# Reshaping an antibody against an FeS cluster biogenesis protein

The surface this antibody covers combines a short helical stretch, glycine-rich loops and a neighbouring polar loop. It belongs to an FeS cluster biogenesis domain-containing protein.

Target sequence: MVKMTIEADALNLLEKRGYSKFPLLLIVDGGGGDYSIEGGSCSLGADYSIIALDTRQTDSRYPIEIQTNTDLKIYTSDYDLAFLGDNLVLYIKDTTLHLRNDGGLLTGNVKLAKASDIAEAAKRGQLYDKNC

Starting antibody Fv: VH: DVQLQESGPSLVKPSQTLSLTCSVTGDDMKKYSWSWIRKFPGNRLEYMGYVDPDGDTVYNPSLKSRISITRDTSKNQYYLDLNSVTTEDTATYYCANRASEYWGQGTLVTVSA VL: DIVLTQSPATLSVTPGNSVSLSCRASQSVGNFLHWYQQKSHESPRLLIKAATMRVSGIPSRFSGSGSGTDFTLSINSVETEDFGMYFCQQLYRRSSTFGGGTKLEIK

Backbone model:
């Protein structure tokens, strides 16, 4: 069973930016799926993204629910889980969204995206997030 | 508590199709991507490919013309078919999830006339 | 294909001494790398996932480090049960490849 604690400031950020209406995915961008925001191999480490789906329907490619201390519905895949570890914490530090586990920091810059924006960028032949 | 077990023939003749079954217990297989991995004599490991929760496949390019990975979610099983085998396909075959955290015990398949 | 090169091919060590095993990738794989131990007639045993994350039940003498292209598995104070083969595996994107292995043997 995968658990994630979402600290109050992180929850407020997600709610403020419209990430509380529909199911969320927690993914590692190195998996190369349809919700990849970097689109390539320019990252030297694991990049982590929270993706808001477009409807209340879940995505069957991400069937594993992460248990949280909130009402948010967050899902992932078995592949992504291999790179998440145990006892996740989502929190704000230095004005950016951080993710850590029992072993320490995973990223100091959790990416946020809506599935519709990723799909729209793909139709134009563009990466959603071009940070390298 | 996910457990995997390979089954199938231990001997296959050249030019035939090698067919193996992986039985999954302890959880619903639709929650995982599933792979086949083989170990040749001499300790070389090869990742053969995987099938995702939607049934879509990704194959090792060196095998793409010969390999098929399928599943039957009602039986909690997935399968390997490797066509047109030669003696070079002799190996121990493992089932594993895509992330390779759960492994079967392995089954030796010998390709010999 | 992302090629993983493990060195040395064979490492002879006296129990009690420490060793480091190298895995180098032909291009960056981030932290998408696992380390395994495999003894004769057994399935691979996952030791370290995601380059640095020791799996539950693995002794603390095992540790992993590195990212990108250069990775190290360290074994502090080798014990007799540690002898066997060690493999690295990359799982970056939709591909996966294994290194050629390092045989750890008694000196």

Binder residues are labelled HC (heavy chain) or LC (light chain), and unlabelled residues are the target's. Numbering is sequential along each chain. Every structure and binding effect here is computed, not measured. Each mutant is built on and compared with the reference, the best design so far.

## LC Ser91 and Met92

Serine in place of LC Leu91, with methionine in place of LC Tyr92, is predicted to hurt binding badly. In the reference, these CDR-L3 residues rest on Phe83 and Gly30 respectively, and LC Leu91 hydrogen-bonds to Tyr79 through its backbone. The mutant has no reliable pose, perhaps because serine covers too little of Phe83.

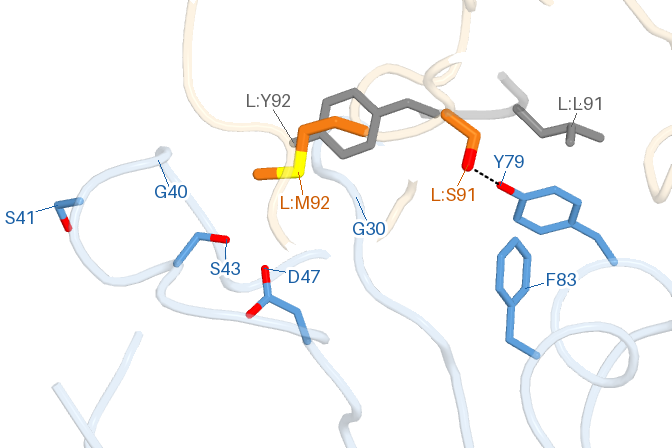
LC Ser91 and Met92 near target Gly30, Tyr79 and Phe83, with old side chains gray, new ones orange and the target blue. Here and below, any dashes link polar atoms that lie close in one sampled model; the text follows the consensus of the predictions, so the two can differ.

## HC Gly98 and LC Pro28

The model suggests that glycine in place of HC Arg98, with proline in place of LC Ser28, leaves affinity far lower. The CDR-H3 arginine lies against Tyr79, while the CDR-L1 serine only grazes Ser43 and Leu44. No convincing pose emerges. Both replacements alter backbone flexibility, and either could be responsible.

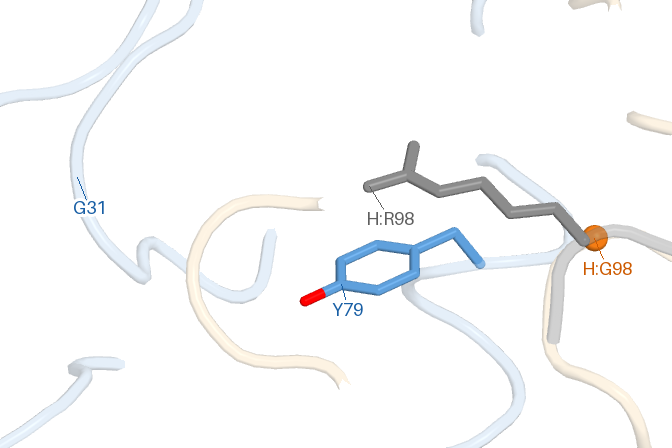
HC Gly98 with target Gly31 and Tyr79.

## HC Met98 and Tyr99

Methionine in place of HC Arg98 and tyrosine in place of HC Ala99 give a weaker predicted binder. Methionine keeps the Tyr79 contact, and tyrosine presses on Asp78, Tyr79 and Ala82, which alanine only brushes. HC Glu101 loses Ala82, however, so the added bulk may disturb CDR-H3.

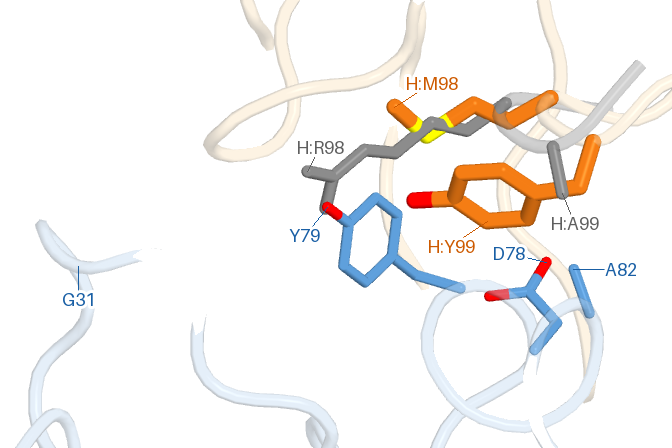
HC Met98 and Tyr99 with target Asp78, Tyr79 and Ala82.

## HC Phe31 and Arg101

For binding, phenylalanine in place of HC Lys31 (CDR-H1) with arginine in place of HC Glu101 (CDR-H3) is predicted to be very detrimental. Neither holds a steady contact, whereas lysine skims Pro63, Ile64 and Asp78 and glutamate meets Ala82. The pose shifts, breaking hydrogen bonds from HC Ser33 to Asp78 and HC Asp54 to Ser60.

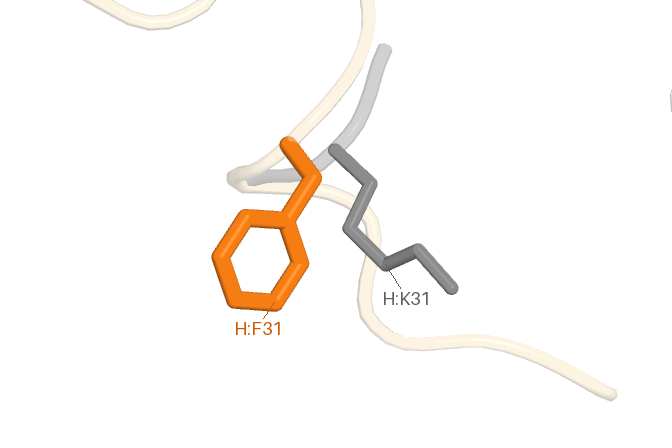
HC Phe31, with the old binder laid onto the new pose and no target residue close enough to draw.

## HC Glu98 and LC Ile30

Our model suggests that glutamate in place of HC Arg98, with isoleucine in place of LC Gly30, severely hinders recognition. No dependable pose is found. Glutamate may be repelled by Asp78, or isoleucine may crowd CDR-L1 where glycine sits beside Leu44 and Gly45.

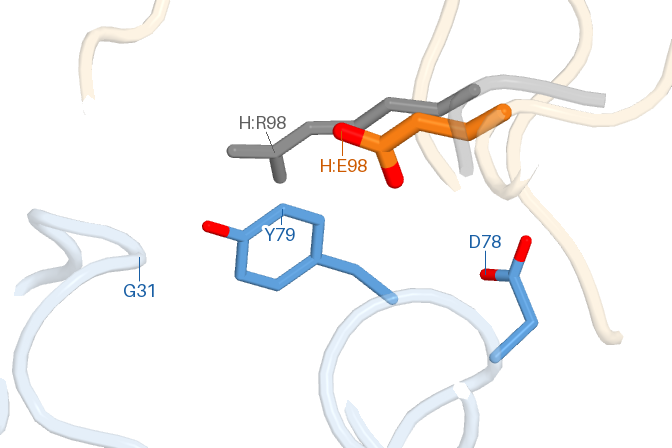
HC Glu98 laid onto the earlier pose, with target Gly31, Asp78 and Tyr79.

## HC Trp33 and Trp98

Tryptophan in place of both HC Ser33 and HC Arg98 greatly hurts predicted binding. The original residues engage the helix, with the CDR-H1 serine's backbone bonding to Asp78 and the arginine against Tyr79. The model cannot place the mutant confidently, plausibly because the large rings lack room.

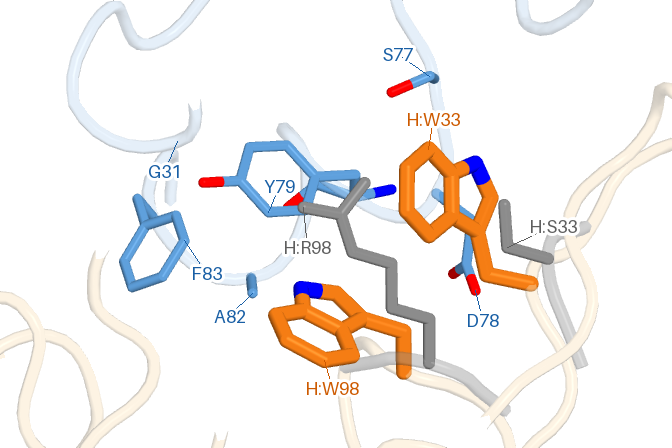
HC Trp33 and Trp98 with target Asp78, Tyr79 and Phe83.

## HC Met31 and Lys97

Methionine in place of HC Lys31 and lysine in place of HC Asn97 leave modelled affinity much lower. Methionine settles onto Pro63 and Ile64, but the CDR-H3 lysine finds no steady partner, although asparagine sits near acidic Asp78. Packing against Arg61, Ala82 and Gly30 is lost elsewhere, apparently outweighing the gain.

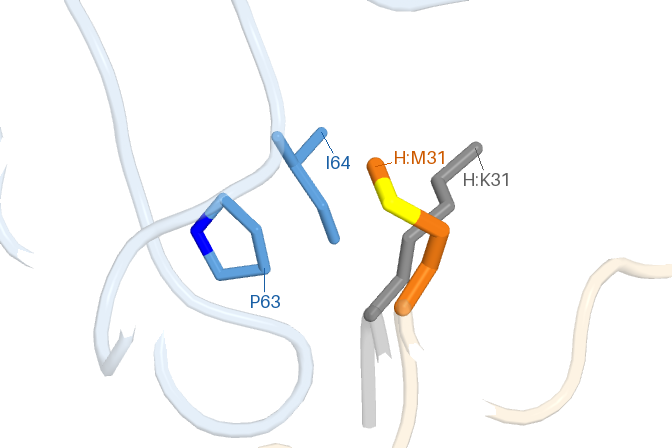
HC Met31 with target Pro63 and Ile64.

## HC His53 and LC Val49

With histidine in place of HC Pro53 (CDR-H2) and valine in place of LC Lys49 (framework), the mutant is a weaker predicted binder. Histidine keeps proline's Arg61 contact, reaches Pro63, and hydrogen-bonds to Asp78 and the Arg61 backbone. Valine, like lysine, hardly reaches Ala82. These contacts do not explain the decline.

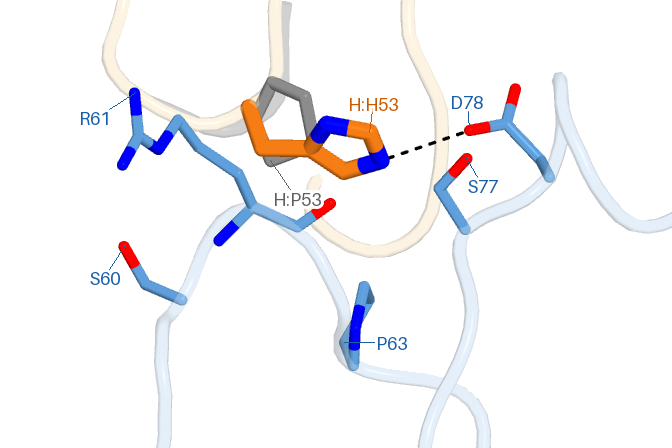
HC His53 with target Arg61, Pro63 and Asp78.

## HC Thr30 and Ile101

Threonine in place of HC Lys30, with isoleucine in place of HC Glu101, is predicted to benefit binding. The CDR-H1 threonine stays peripheral near Pro63. Isoleucine keeps the Ala82 contact, probably suiting that methyl group better than a carboxylate does, and HC Asn97 gains a hydrogen bond to Asp78. This mutant becomes the reference.

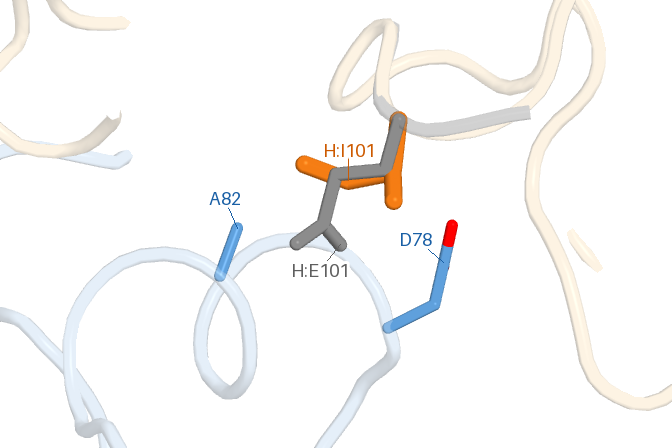
HC Ile101 with target Asp78 and Ala82.

## HC Ser99 and LC Asn91

Our model suggests that serine in place of HC Ala99, with asparagine in place of LC Leu91, strongly hinders recognition. Alanine only borders the helix, but leucine covers Phe83. Again a polar residue at LC 91 accompanies an unreliable pose, hinting that Phe83 needs a hydrophobic partner.

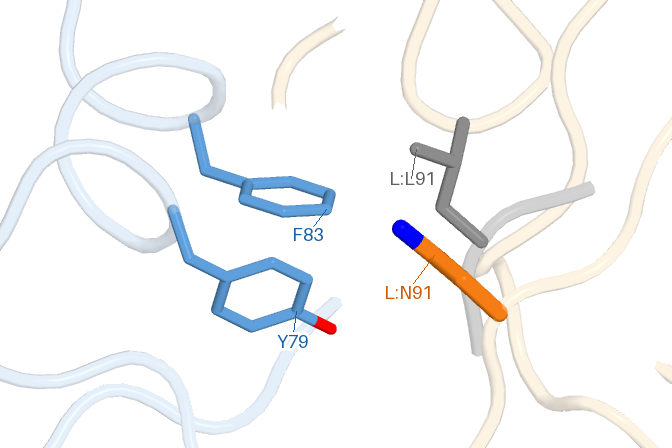
LC Asn91 with target Tyr79 and Phe83.

## LC Ile31 and Lys93

Isoleucine in place of LC Asn31, with lysine in place of LC Arg93, hurts predicted binding. The CDR-L1 isoleucine meets Ala46 more firmly than asparagine. In CDR-L3, though, lysine loses arginine's packing and backbone hydrogen bond with Gly30, and HC Arg98 loses its bond to Gly31. A looser hold on this loop is the likely cost.

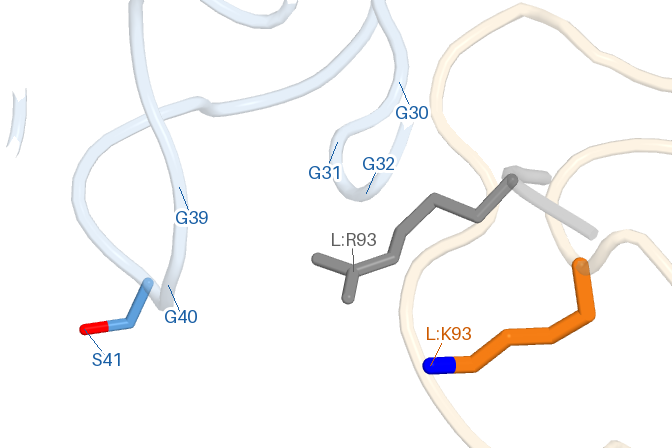
LC Lys93 with target Gly30, Gly31 and Gly32.

## HC Lys30 and LC Ser30

Lysine in place of HC Thr30 and serine in place of LC Gly30 leave modelled affinity about where it was. The same faint contacts persist, with Pro63 for lysine and Gly45 and Ala46 for serine. Since restoring lysine appears harmless, HC Ile101 probably explains the earlier gain.

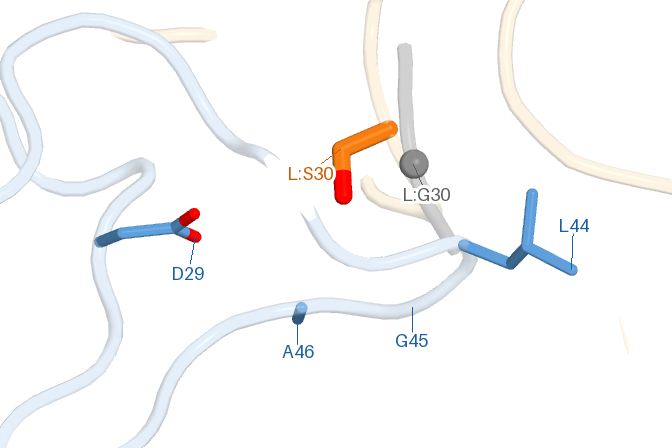
LC Ser30 with target Leu44, Gly45 and Ala46.

## HC Thr53 and Gln98

Threonine in place of HC Pro53 and glutamine in place of HC Arg98 give a predicted binder comparable to the reference. Threonine trades Arg61 packing for a hydrogen bond to the Ser60 backbone. Glutamine stays on Tyr79 but drops the Gly31 bond, which LC Arg94 picks up, perhaps compensating. The reference stands.

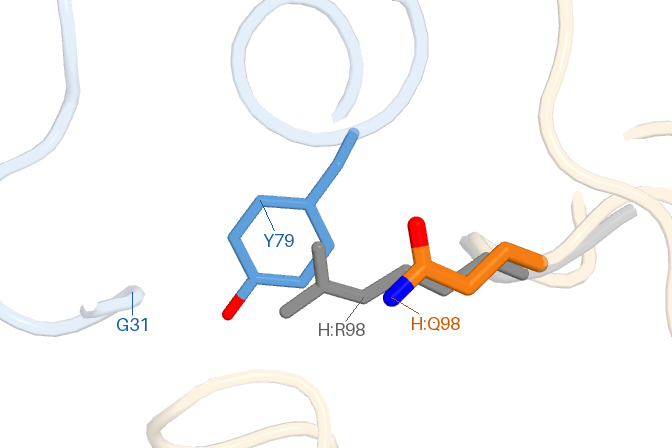
HC Gln98 with target Gly31 and Tyr79.

## LC Asp33 and Asn92

Aspartate in place of LC Leu33 (CDR-L1), with asparagine in place of LC Tyr92, is predicted to be highly detrimental. Aspartate loses leucine's slight contact with Phe83, and asparagine leaves Gly30. Hydrogen bonds to Gly30 and Gly31 also vanish. Tyrosine's flat ring may be what suits this exposed backbone.

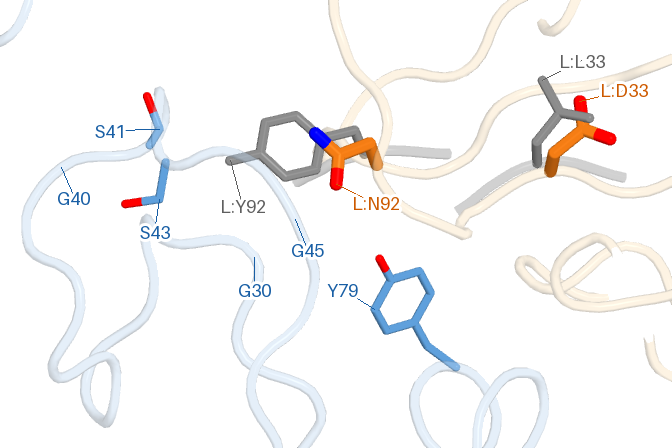
LC Asn92 and Asp33 with target Gly30, Gly45 and Tyr79.

## HC Gly54 and LC Lys94

Our model suggests that glycine in place of HC Asp54, with lysine in place of LC Arg94, enhances recognition. Glycine gives up CDR-H2's salt bridge to Arg61 and hydrogen bond to Ser60, but removes a negative charge near Asp59, which may matter more. The CDR-L3 lysine, like arginine, skirts Gly31 and Gly32. Both replacements join the reference.

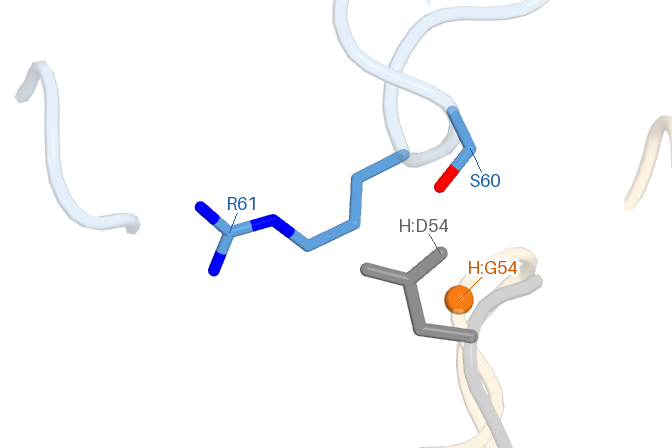
HC Gly54 with target Ser60 and Arg61.

## LC Ile31 and His33

Isoleucine in place of LC Asn31, with histidine in place of LC Leu33, helps predicted binding. Isoleucine again rests on Ala46, now with LC Arg93 retained, while histidine stays marginal to Phe83. LC Met53 gains Leu84, and hydrogen bonds around Gly30 rearrange to include LC Tyr92. Neither replacement can be credited alone, and both carry forward.

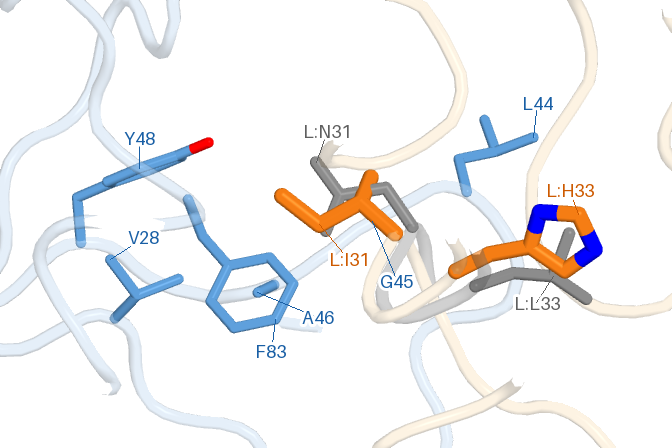
LC Ile31 and His33 with target Ala46, Tyr48 and Phe83.

## HC Ala32 and Val98

Alanine in place of HC Tyr32 (CDR-H1) and valine in place of HC Arg98 leave modelled affinity lower. The smaller residues still touch Asp78 and Tyr79 respectively. However, HC Asn97 loses its Asp78 bond and HC Ile101 leaves Ala82, suggesting a poorer fit along the helix.

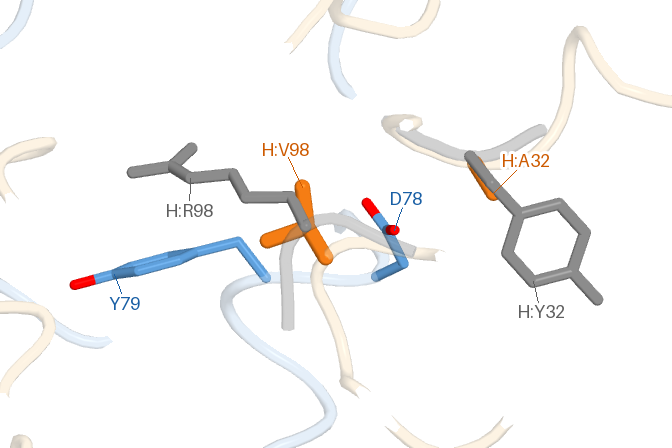
HC Val98 and Ala32 with target Asp78 and Tyr79.

## What this target wants

The best design combines HC Thr30, Gly54 and Ile101 with LC Ile31, His33 and Lys94. It is predicted to bind far better than the start, with a confidently modelled interface.

Final sequence: VH: DVQLQESGPSLVKPSQTLSLTCSVTGDDMTKYSWSWIRKFPGNRLEYMGYVDPGGDTVYNPSLKSRISITRDTSKNQYYLDLNSVTTEDTATYYCANRASIYWGQGTLVTVSA VL: DIVLTQSPATLSVTPGNSVSLSCRASQSVGIFHHWYQQKSHESPRLLIKAATMRVSGIPSRFSGSGSGTDFTLSINSVETEDFGMYFCQQLYRKSSTFGGGTKLEIK

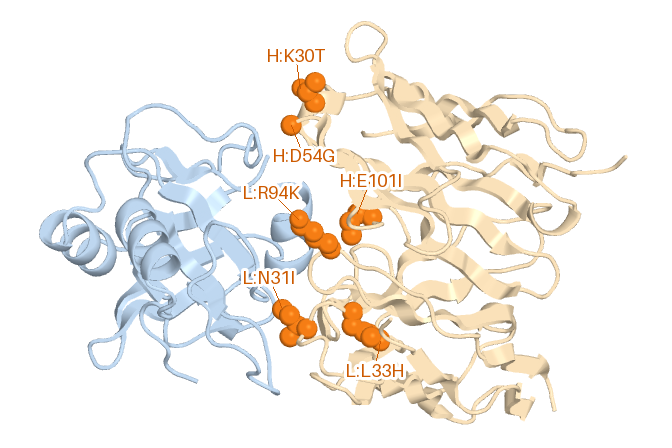
The final complex, with the target pale blue, the binder pale orange and changed side chains as orange spheres.

The predictions favor hydrophobic and aromatic cover for the helix. LC Phe32, His34, Ala50 and Leu91 surround Phe83, HC Ile101 meets Ala82, and LC Met53 meets Leu84. Asp78 takes packing from HC Tyr32 and hydrogen bonds from HC Ser33 and Asn97. Beside Tyr79, HC 98 fares best with a long polar side chain, arginine or glutamine.

On the loops, they favor LC Tyr92 and Arg93 bonding to the backbone around Gly30, and a hydrophobic LC 31 against Ala46. The Arg61 salt bridge appears dispensable.

Although replacements come in pairs and blame is uncertain, the predictions argue against polar residues at LC 91, acids at HC 54, HC 98 or LC 33, positive charge at HC 97 or 101, and bulky rings at HC 33, 98 or 99.